Side-chain swaps in a nanobody directed at a Streptomyces carrier domain

The target is a carrier domain-containing protein from Streptomyces, with the sequence: MIQATGRTELPEPLVALLVHHLDMPVSRSRVTPEATFESLGMDSLALRELVVAAEDEFGVVLPDAALDLSPASTLGEAARAFCDAS

The starting nanobody, numbered sequentially along its chain, is: QVQLQESGGGLVQPGGSLRLSCAASGDTRFVASVGWYRQAPGHQRELVAVKRVAEPIEYTESVKGRFTISRDNARKMVYLQMNSLKPEDTAVYYCNAEIWSPRGGYWVAYNYWGQGTQVTVSS

The predicted pose of the binder on its target:
């Protein structure tokens, strides 16, 4: 991923991980902070798997309250949840 | 706001081993990549090893099979195990991390570097 002091609406490392976990290609225009996981074809199981992968990859543990993420949650909400984890 | 601190460098005979450590402190929320680079006097800084999110670990050809990058996310540590050291491995080794942080309504990438640790392999 090319990161020369980039600025984006979502953190590119989360986008990269999300795309890696999708079964089929998705247009980058659909990967927005307002998009929901279900709008990208993810159900509760797929989202849980993504969360586990992200915790491992980013070295964070989401608090139980942040596990309110659901397929109806937006990508922006998820990015903030991981950003606030310790 | 992130600081990286390398340790573990030193003087070693050819064929010896060293383990470099990189401790991260501060706001390390979204790490996109961690890596090691090195620079010998009169040369450009070159990649040694890097792990990017959702990608295989990449090593420069001259260190494959001899060096291993690893990390301990709980301790916010990155390591470089260097085996079978050669005089051409002599350099200052730098830890690098690319970390994304929120800024208003956007996310911004920042690259952080340690101050370096000297590795000298005497022939």
């Amino acid at each position: 991923m090319i990161q020369a002091t980039g600025r984006t609406e979502l953190p590119e490392p989360l986008v990269a991980l999300l795309v890696h976990h999708l079964d089929m290609p998705v247009s980058r225009s659909r990967v927005t902070p307002e998009a929901t996981f279900e709008s990208l074809g993810m159900d509760s199981l797929a989202l849980r798997e993504l969360v586990v992968a992200a915790e491992d990859e980013f070295g964070v543990v989401l608090p139980d309250a942040a596990l309110d993420l659901s397929p109806a949650s937006t990508l922006g909400e998820a990015a903030r949840a991981f950003c606030d984890a310790s | 706001q992130v600081q990286l601190q390398e340790s573990g460098g030193g003087l070693v005979q050819p064929g010896g081993s060293l383990r470099l450590s990189c401790a991260a402190s501060g706001d390390t929320r979204f790490v996109a990549s961690v890596g090691w680079y090195r620079q010998a006097p009169g040369h450009q800084r070159e990649l040694v090893a890097v792990k990017r999110v959702a990608e295989p670990i990449e090593y420069t050809e001259s260190v494959k099979g001899r060096f291993t990058i690893s990390r301990d996310n709980a301790r916010k540590m990155v390591y470089l195990q260097m085996n079978s050291l050669k005089p051409e491995d002599t350099a200052v080794y730098y830890c690098n991390a690319e970390i994304w942080s929120p800024r208003g309504g956007y996310w911004v990438a920042y690259n952080y570097w340690g101050q370096g640790t000297q590795v000298t392999v005497s022939s």

Every structure and every effect on binding described here comes from computation, not from experiment.

The first variant puts glutamate in place of Phe30 (CDR1), tyrosine in place of Val53 (CDR2) and leucine in place of Asn111 (CDR3). Its predicted affinity stands far below that of its parent, the starting nanobody. No reliable binding mode emerges. Phe30 ordinarily lies against the target's Pro11, Pro13, Phe58, Phe82 and Cys83, a nonpolar patch likely to be inhospitable to a carboxylate, although any of the swaps could contribute.

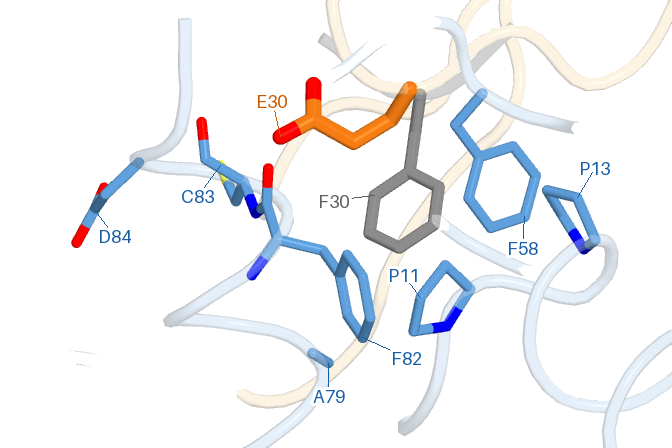
Glutamate at 30, overlaid on the parent's pose near target Phe58 and Phe82, with the old side chain gray, the new one orange and target residues blue. Throughout, dashed lines are the polar contacts of just the one model drawn; only those that persist from model to model count as bonds in the text.

With tryptophan in place of Val53, arginine in place of Trp100 and tyrosine in place of Gly105, the variant is predicted to perform far worse than the parent. It cannot be placed with confidence. The parent's Val53 touches target Pro13, Leu17 and Glu57, while Trp100 in CDR3 covers target Thr8 and Pro11 through Pro13. Crowding at the former site and lost ring packing at the latter are both plausible.

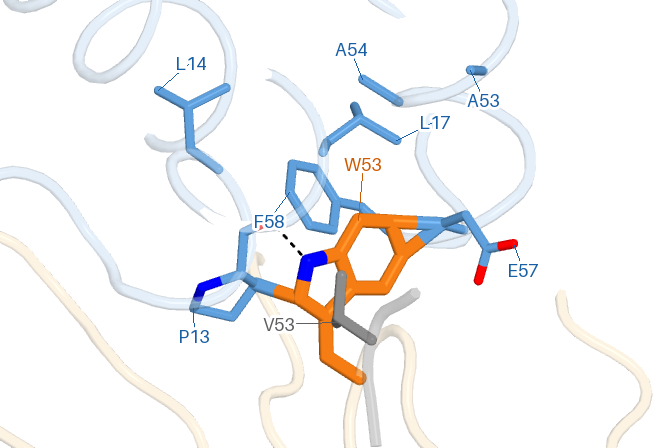
Tryptophan at 53 near target Pro13, Leu17 and Phe58.

Isoleucine in place of Val53 leaves predicted engagement of the target essentially unchanged. It keeps the valine's contacts and also reaches target Phe58, so the site seems to accept a slightly longer branched chain without rewarding it. Valine is retained.

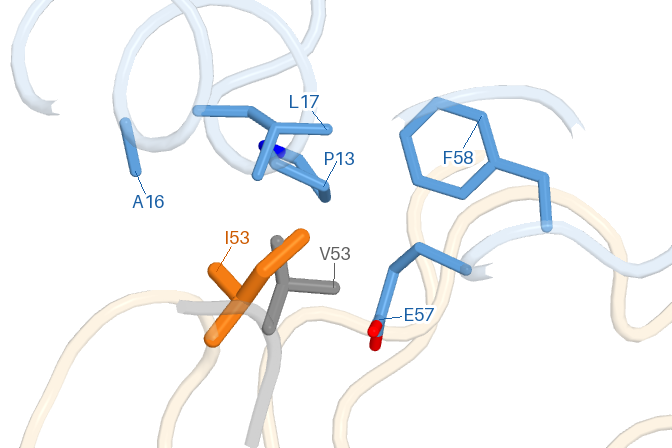
Isoleucine at 53 near target Pro13, Leu17, Glu57 and Phe58.

For serine in place of Arg52, phenylalanine in place of Val53 and glutamine in place of Glu98, the computed affinity declines steeply. The complex has no dependable structure. Neither Arg52 nor Glu98 contacts the target consistently, which casts suspicion on the ring at 53, although either could help shape the loops.

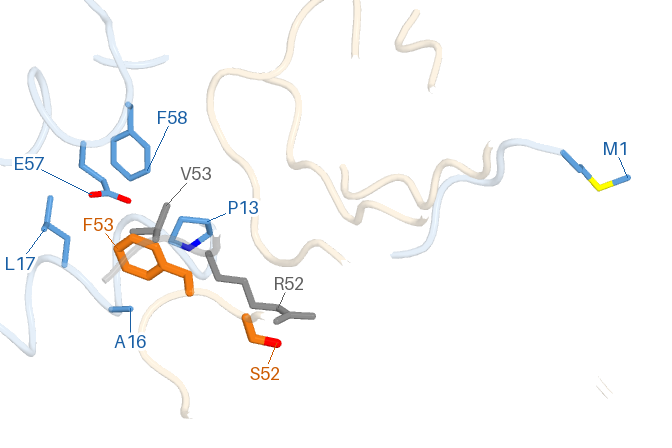
Phenylalanine at 53 and serine at 52, with target Pro13, Leu17 and Phe58.

Expected affinity with leucine in place of Trp107 stands far below the parent's. This CDR3 swap alone leaves the binding mode uncertain. The tryptophan rests on target Leu10, Pro11, Ala79 and Cys83 while its backbone hydrogen-bonds to that of target Thr8. Leucine is also hydrophobic, so the breadth and flatness of the indole are probably what matter.

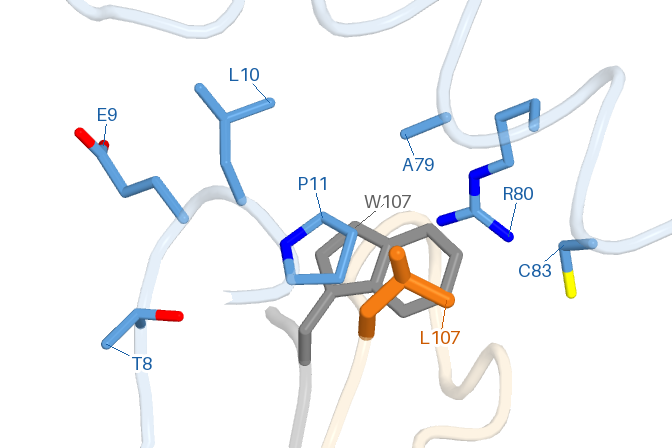
Leucine at 107, overlaid on the parent's pose near target Leu10, Pro11 and Ala79.

The variant with tyrosine in place of Phe30 is predicted to outperform the parent. The ring still meets target Pro11, Phe58 and Phe82, and the residue now hydrogen-bonds to the backbone of target Ala79. A hydroxyl that finds a partner without giving up aromatic packing probably explains the gain. This variant becomes the parent.

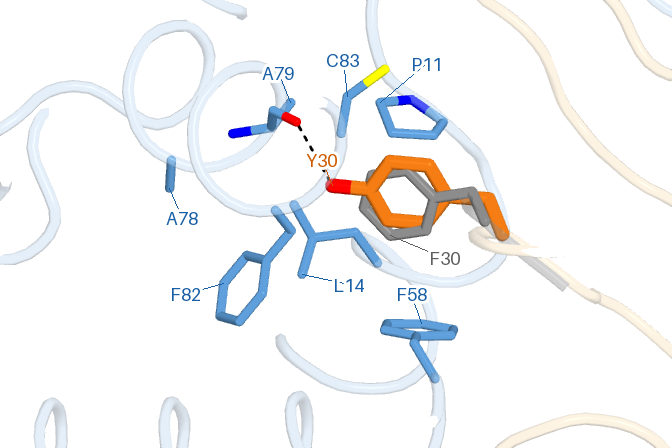
Tyrosine at 30 near target Pro11, Phe58, Ala79 and Phe82.

With tyrosine in place of Val31 and aspartate in place of both Val108 and Asn111, modelled engagement intensifies. Asp108 keeps the valine's contact with target Ala4 and adds a salt bridge to target Arg7, while Tyr31 and Asp111 only graze the surface. Nearby, the binder's Ala109 gains a hydrogen bond to target Thr5, and Tyr110 meets target Gln3. The charge pair is an appealing explanation, but it is not isolated. All three swaps are carried forward.

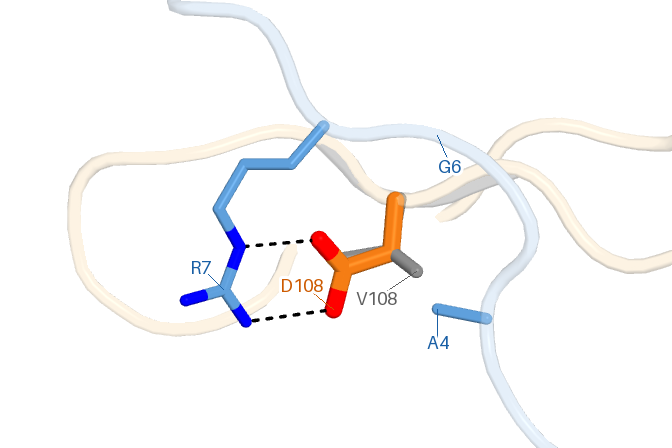
Aspartate at 108 with target Ala4, Gly6 and Arg7.

For proline in place of Ala54, alanine in place of Pro102 and phenylalanine in place of Tyr106, predicted affinity declines. Pro54 adds target Ala16 to the alanine's contacts with Leu17 and His20, and Phe106 stays against target Arg7 and Glu9, but Ala102 lets go of target Cys83. Altered loop geometry or the missing hydroxyl may matter as much as that lost contact. The parent is kept.

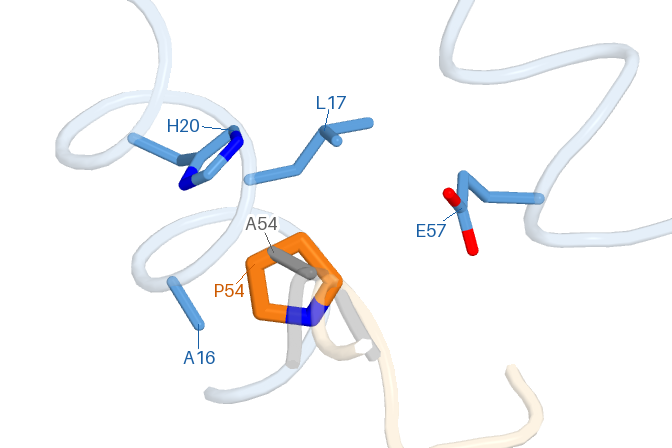
Proline at 54 near target Ala16, Leu17 and His20.

With glutamine in place of Tyr30, threonine in place of Tyr106 and proline in place of Trp107, computed affinity stands far below the parent's. No convincing arrangement on the target is found. Each swap removes an interface ring, and proline also lacks the backbone NH that could pair with target Thr8. The earlier leucine result suggests that losing Trp107 would suffice.

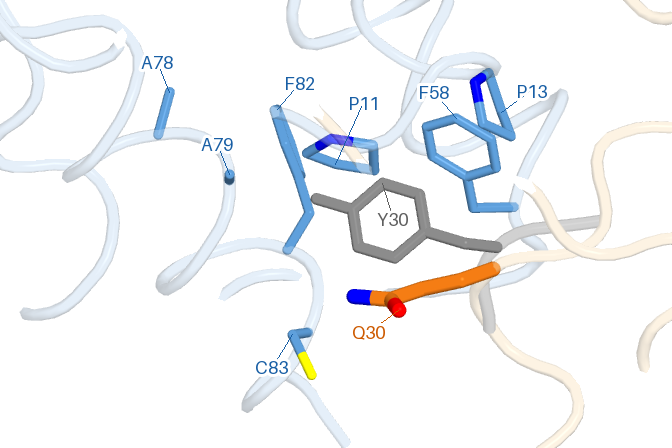
Glutamine at 30, overlaid on the parent's pose near target Phe58, Ala79 and Phe82.

A variant with asparagine in place of Trp100, glutamate in place of Arg103 and threonine in place of Trp107 is predicted to fare far worse than the parent. Its position on the target is unresolved. The tryptophans normally share the target's Thr8 and Pro11, and small polar side chains presumably cannot cover the same surface.

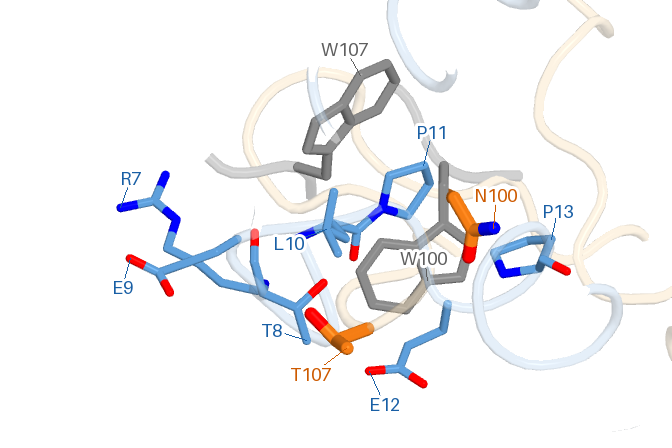
Threonine at 107 and asparagine at 100, overlaid on the parent's pose along target Arg7 to Pro13.

Arginine in place of Tyr106 makes predicted engagement wane sharply. The tyrosine lay against target Arg7 and Glu9, whereas the arginine leaves Glu9 and brings its positive charge close to Arg7. The binder's Ala109 and Tyr110 also lose contacts with target Thr5, Gly6 and Gln3. Repulsion probably unsettles this stretch of CDR3, and new contacts elsewhere do not compensate.

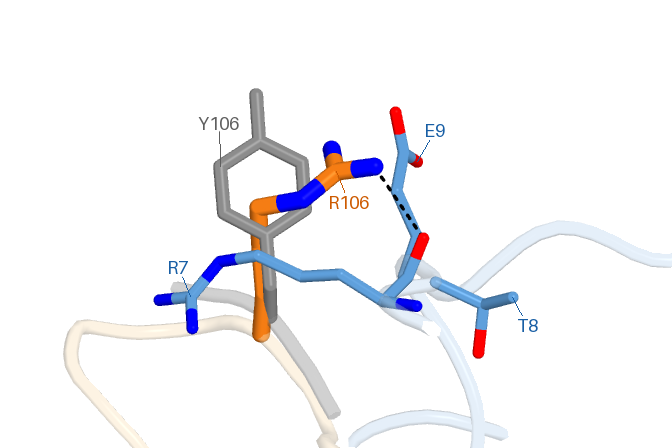
Arginine at 106 with target Arg7, Thr8 and Glu9.

For alanine in place of Tyr31, serine in place of Arg103 and proline in place of Gly105, the expected affinity improves. Ser103 hydrogen-bonds to target Arg7, which the like-charged arginine only brushed. Ala31 and Pro105 remain peripheral, while the binder's Trp107 gains contact with target Arg80. Relief of repulsion and a stiffer loop could both help, though their shares are unknown. This variant is the new parent.

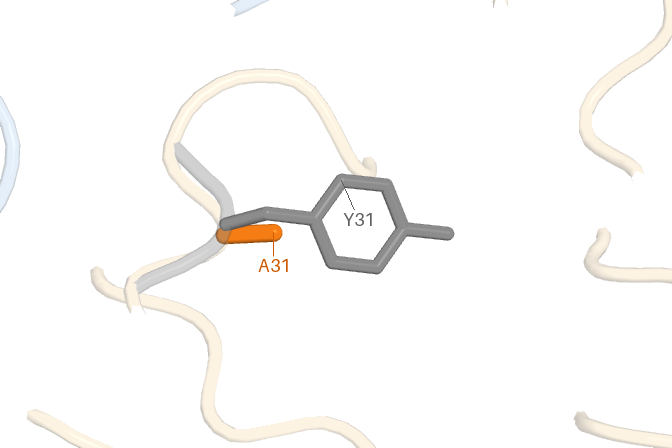
Alanine at 31, with no target residue close enough to be drawn.

Modelled affinity with aspartate in place of Tyr30, methionine in place of Ala54 and asparagine in place of Tyr110 stands far below the parent's. Asp30 gives up the tyrosine's packing and its hydrogen bond to target Ala79, and Asn110 loses target Gln3 and Ala4. Met54 touches more of the target than alanine did, but the salt bridge to target Glu57 passes from framework Arg71 to the binder's Lys51. The lost rings seem to outweigh the additions.

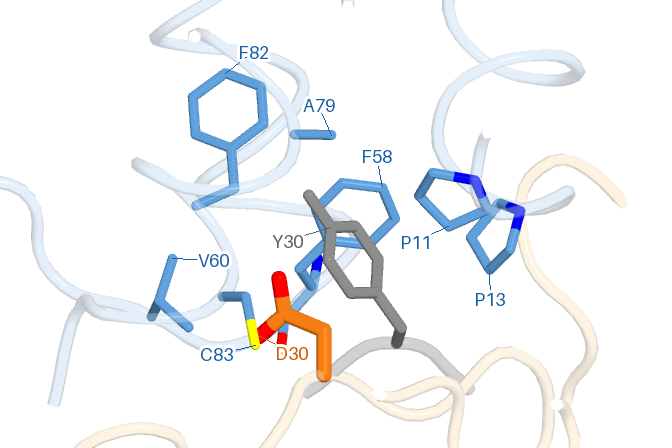
Aspartate at 30 near target Pro11, Phe58 and Phe82.

The variant with serine in place of Tyr112 is predicted to perform worse than the parent. The tyrosine, at the end of CDR3, leans on target Ile2, while serine makes no lasting contact. The binder's Tyr30 and Trp100 also slip from target Ala79 and Arg7, respectively, suggesting that this outlying ring helps seat the wider interface.

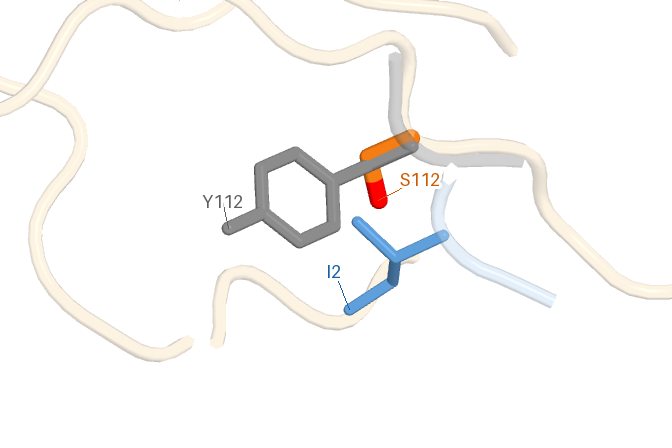
Serine at 112 with target Ile2.

With proline in place of Ala54, isoleucine in place of Ser103 and leucine in place of Tyr110, computed engagement wanes markedly. Ile103 cannot supply the serine's hydrogen bond to target Arg7, and Leu110 keeps target Ile2 and Ala4 but loses Gln3. Pro54 widens its contact, yet the binder's Arg71 loses its salt bridge to target Glu57, which again pairs with Lys51. Several of these changes may contribute.

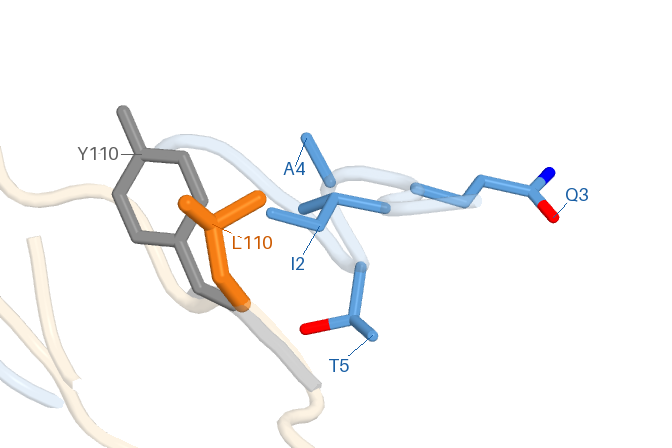
Leucine at 110 along target Ile2 to Thr5.

For asparagine in place of Ser103, isoleucine in place of Ala109 and leucine in place of Asp111, predicted affinity declines steeply. Asn103 fails to keep the hydrogen bond to target Arg7, although Ile109 preserves the backbone pairing with target Thr5 and Gly6, and Leu111 rests on Thr5. In CDR1, Arg29 loses target Cys83 and Tyr30 loses target Pro11. The local contacts do not fully explain so large a drop.

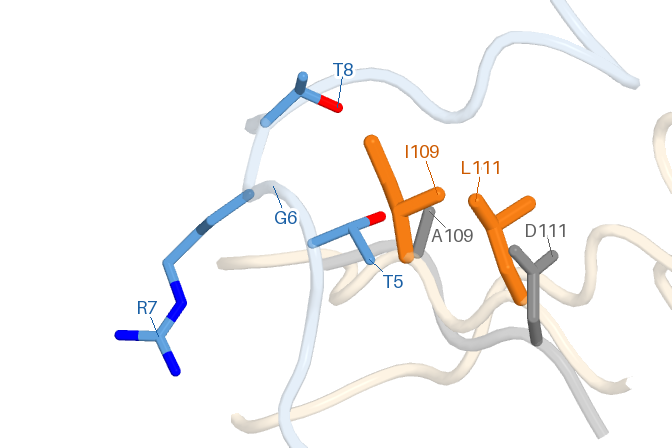
Isoleucine at 109 and leucine at 111 beside target Thr5 to Thr8.

With glutamine in place of Val53, leucine in place of Trp100 and glutamine in place of Gly104, expected affinity stands far below the parent's. No trustworthy complex results. Leucine probably cannot span the tryptophan's footprint, from target Gly6 to Pro13. The other swaps put a polar group beside target Leu17 and alter a glycine whose backbone bonds to target Arg80.

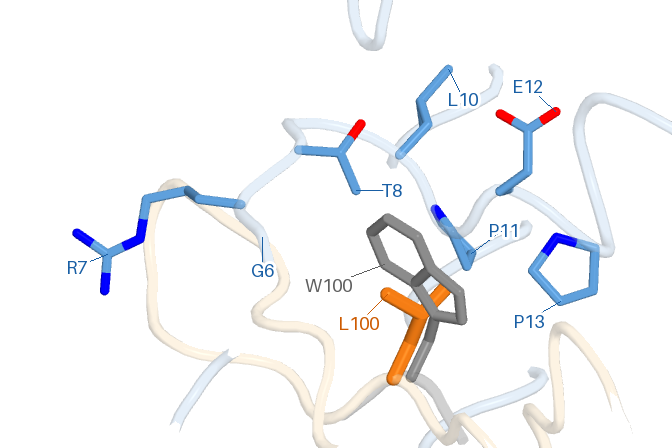
Leucine at 100 near target Thr8, Pro11 and Pro13.

The variant with lysine in place of Arg29 is predicted to perform on par with the parent. Both residues lie against target Val60 and Cys83 and hydrogen-bond to the backbone of Cys83 and Ala85, so either long basic chain appears adequate. Arginine stays.

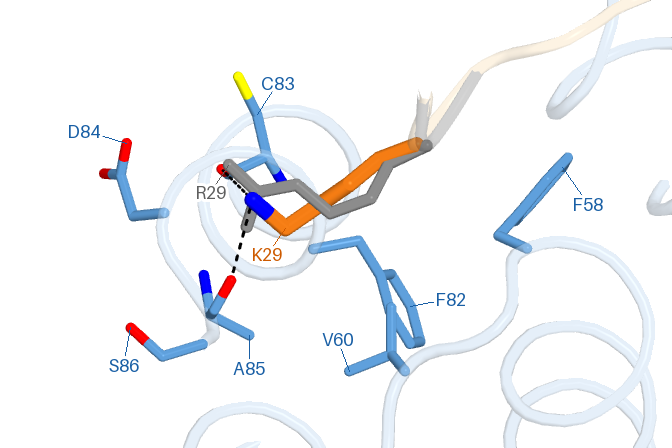
Lysine at 29 near target Val60, Cys83 and Ala85.

With leucine in place of Tyr30, alanine in place of Pro102 and serine in place of Ala109, modelled engagement persists about unchanged. Leu30 forfeits the hydrogen bond to target Ala79 but stays in the nonpolar patch, reaching Leu14 and Phe82. Ala102 leaves target Cys83, while Ser109 adds hydrogen bonds to target Thr5 and Gly6. Gains and losses may cancel, and the parent is retained.

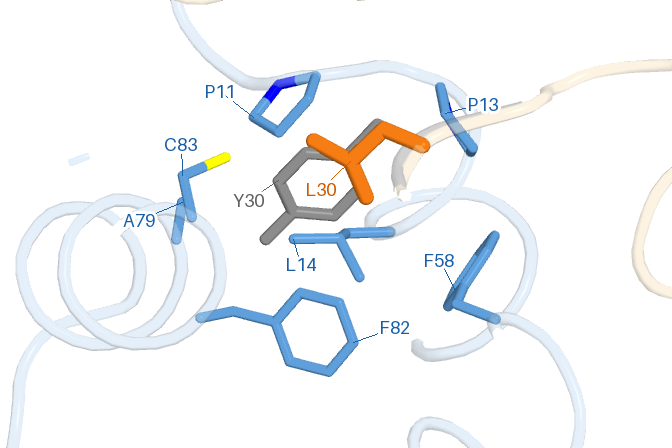
Leucine at 30 near target Pro11, Leu14, Phe58 and Phe82.

The best design overall carries Tyr30, Ala31, Ser103, Pro105, Asp108 and Asp111. Its interface is modelled with confidence, and it is predicted to bind far better than the starting nanobody. Its sequence is: QVQLQESGGGLVQPGGSLRLSCAASGDTRYAASVGWYRQAPGHQRELVAVKRVAEPIEYTESVKGRFTISRDNARKMVYLQMNSLKPEDTAVYYCNAEIWSPSGPYWDAYDYWGQGTQVTVSS

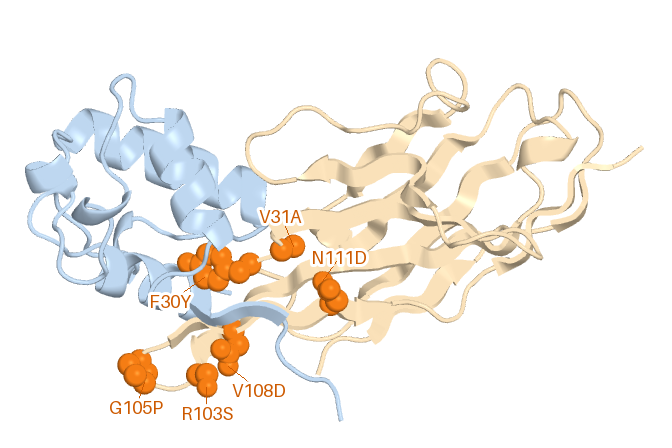
The final complex, with the target pale blue, the binder pale orange and side chains that differ from the start as orange spheres.

Against this target, the predictions favor broad rings over the surface around its Pro11. The clearest case is the binder's Trp107, which leucine cannot replace. Trp100 also looks worth keeping, although it was only changed alongside other residues. Binder position 30 suits a hydrophobic side chain, with tyrosine preferred to phenylalanine and leucine tolerated in one combination. Position 53 suits valine or isoleucine. Every variant with a polar, nonaromatic residue at either site, or a ring at 53, fares poorly, though always with other swaps present.

Along the target's N-terminal segment, the predictions favor backbone pairing through binder positions 107 and 109, with tyrosines at 110 and 112 against target Ile2. Target Arg7 appears best met by an acid at 108, a small hydroxyl at 103 and a ring at 106, where arginine should be avoided. A long basic residue at 29 and the framework salt bridge from Arg71 to target Glu57 complete the favored interface.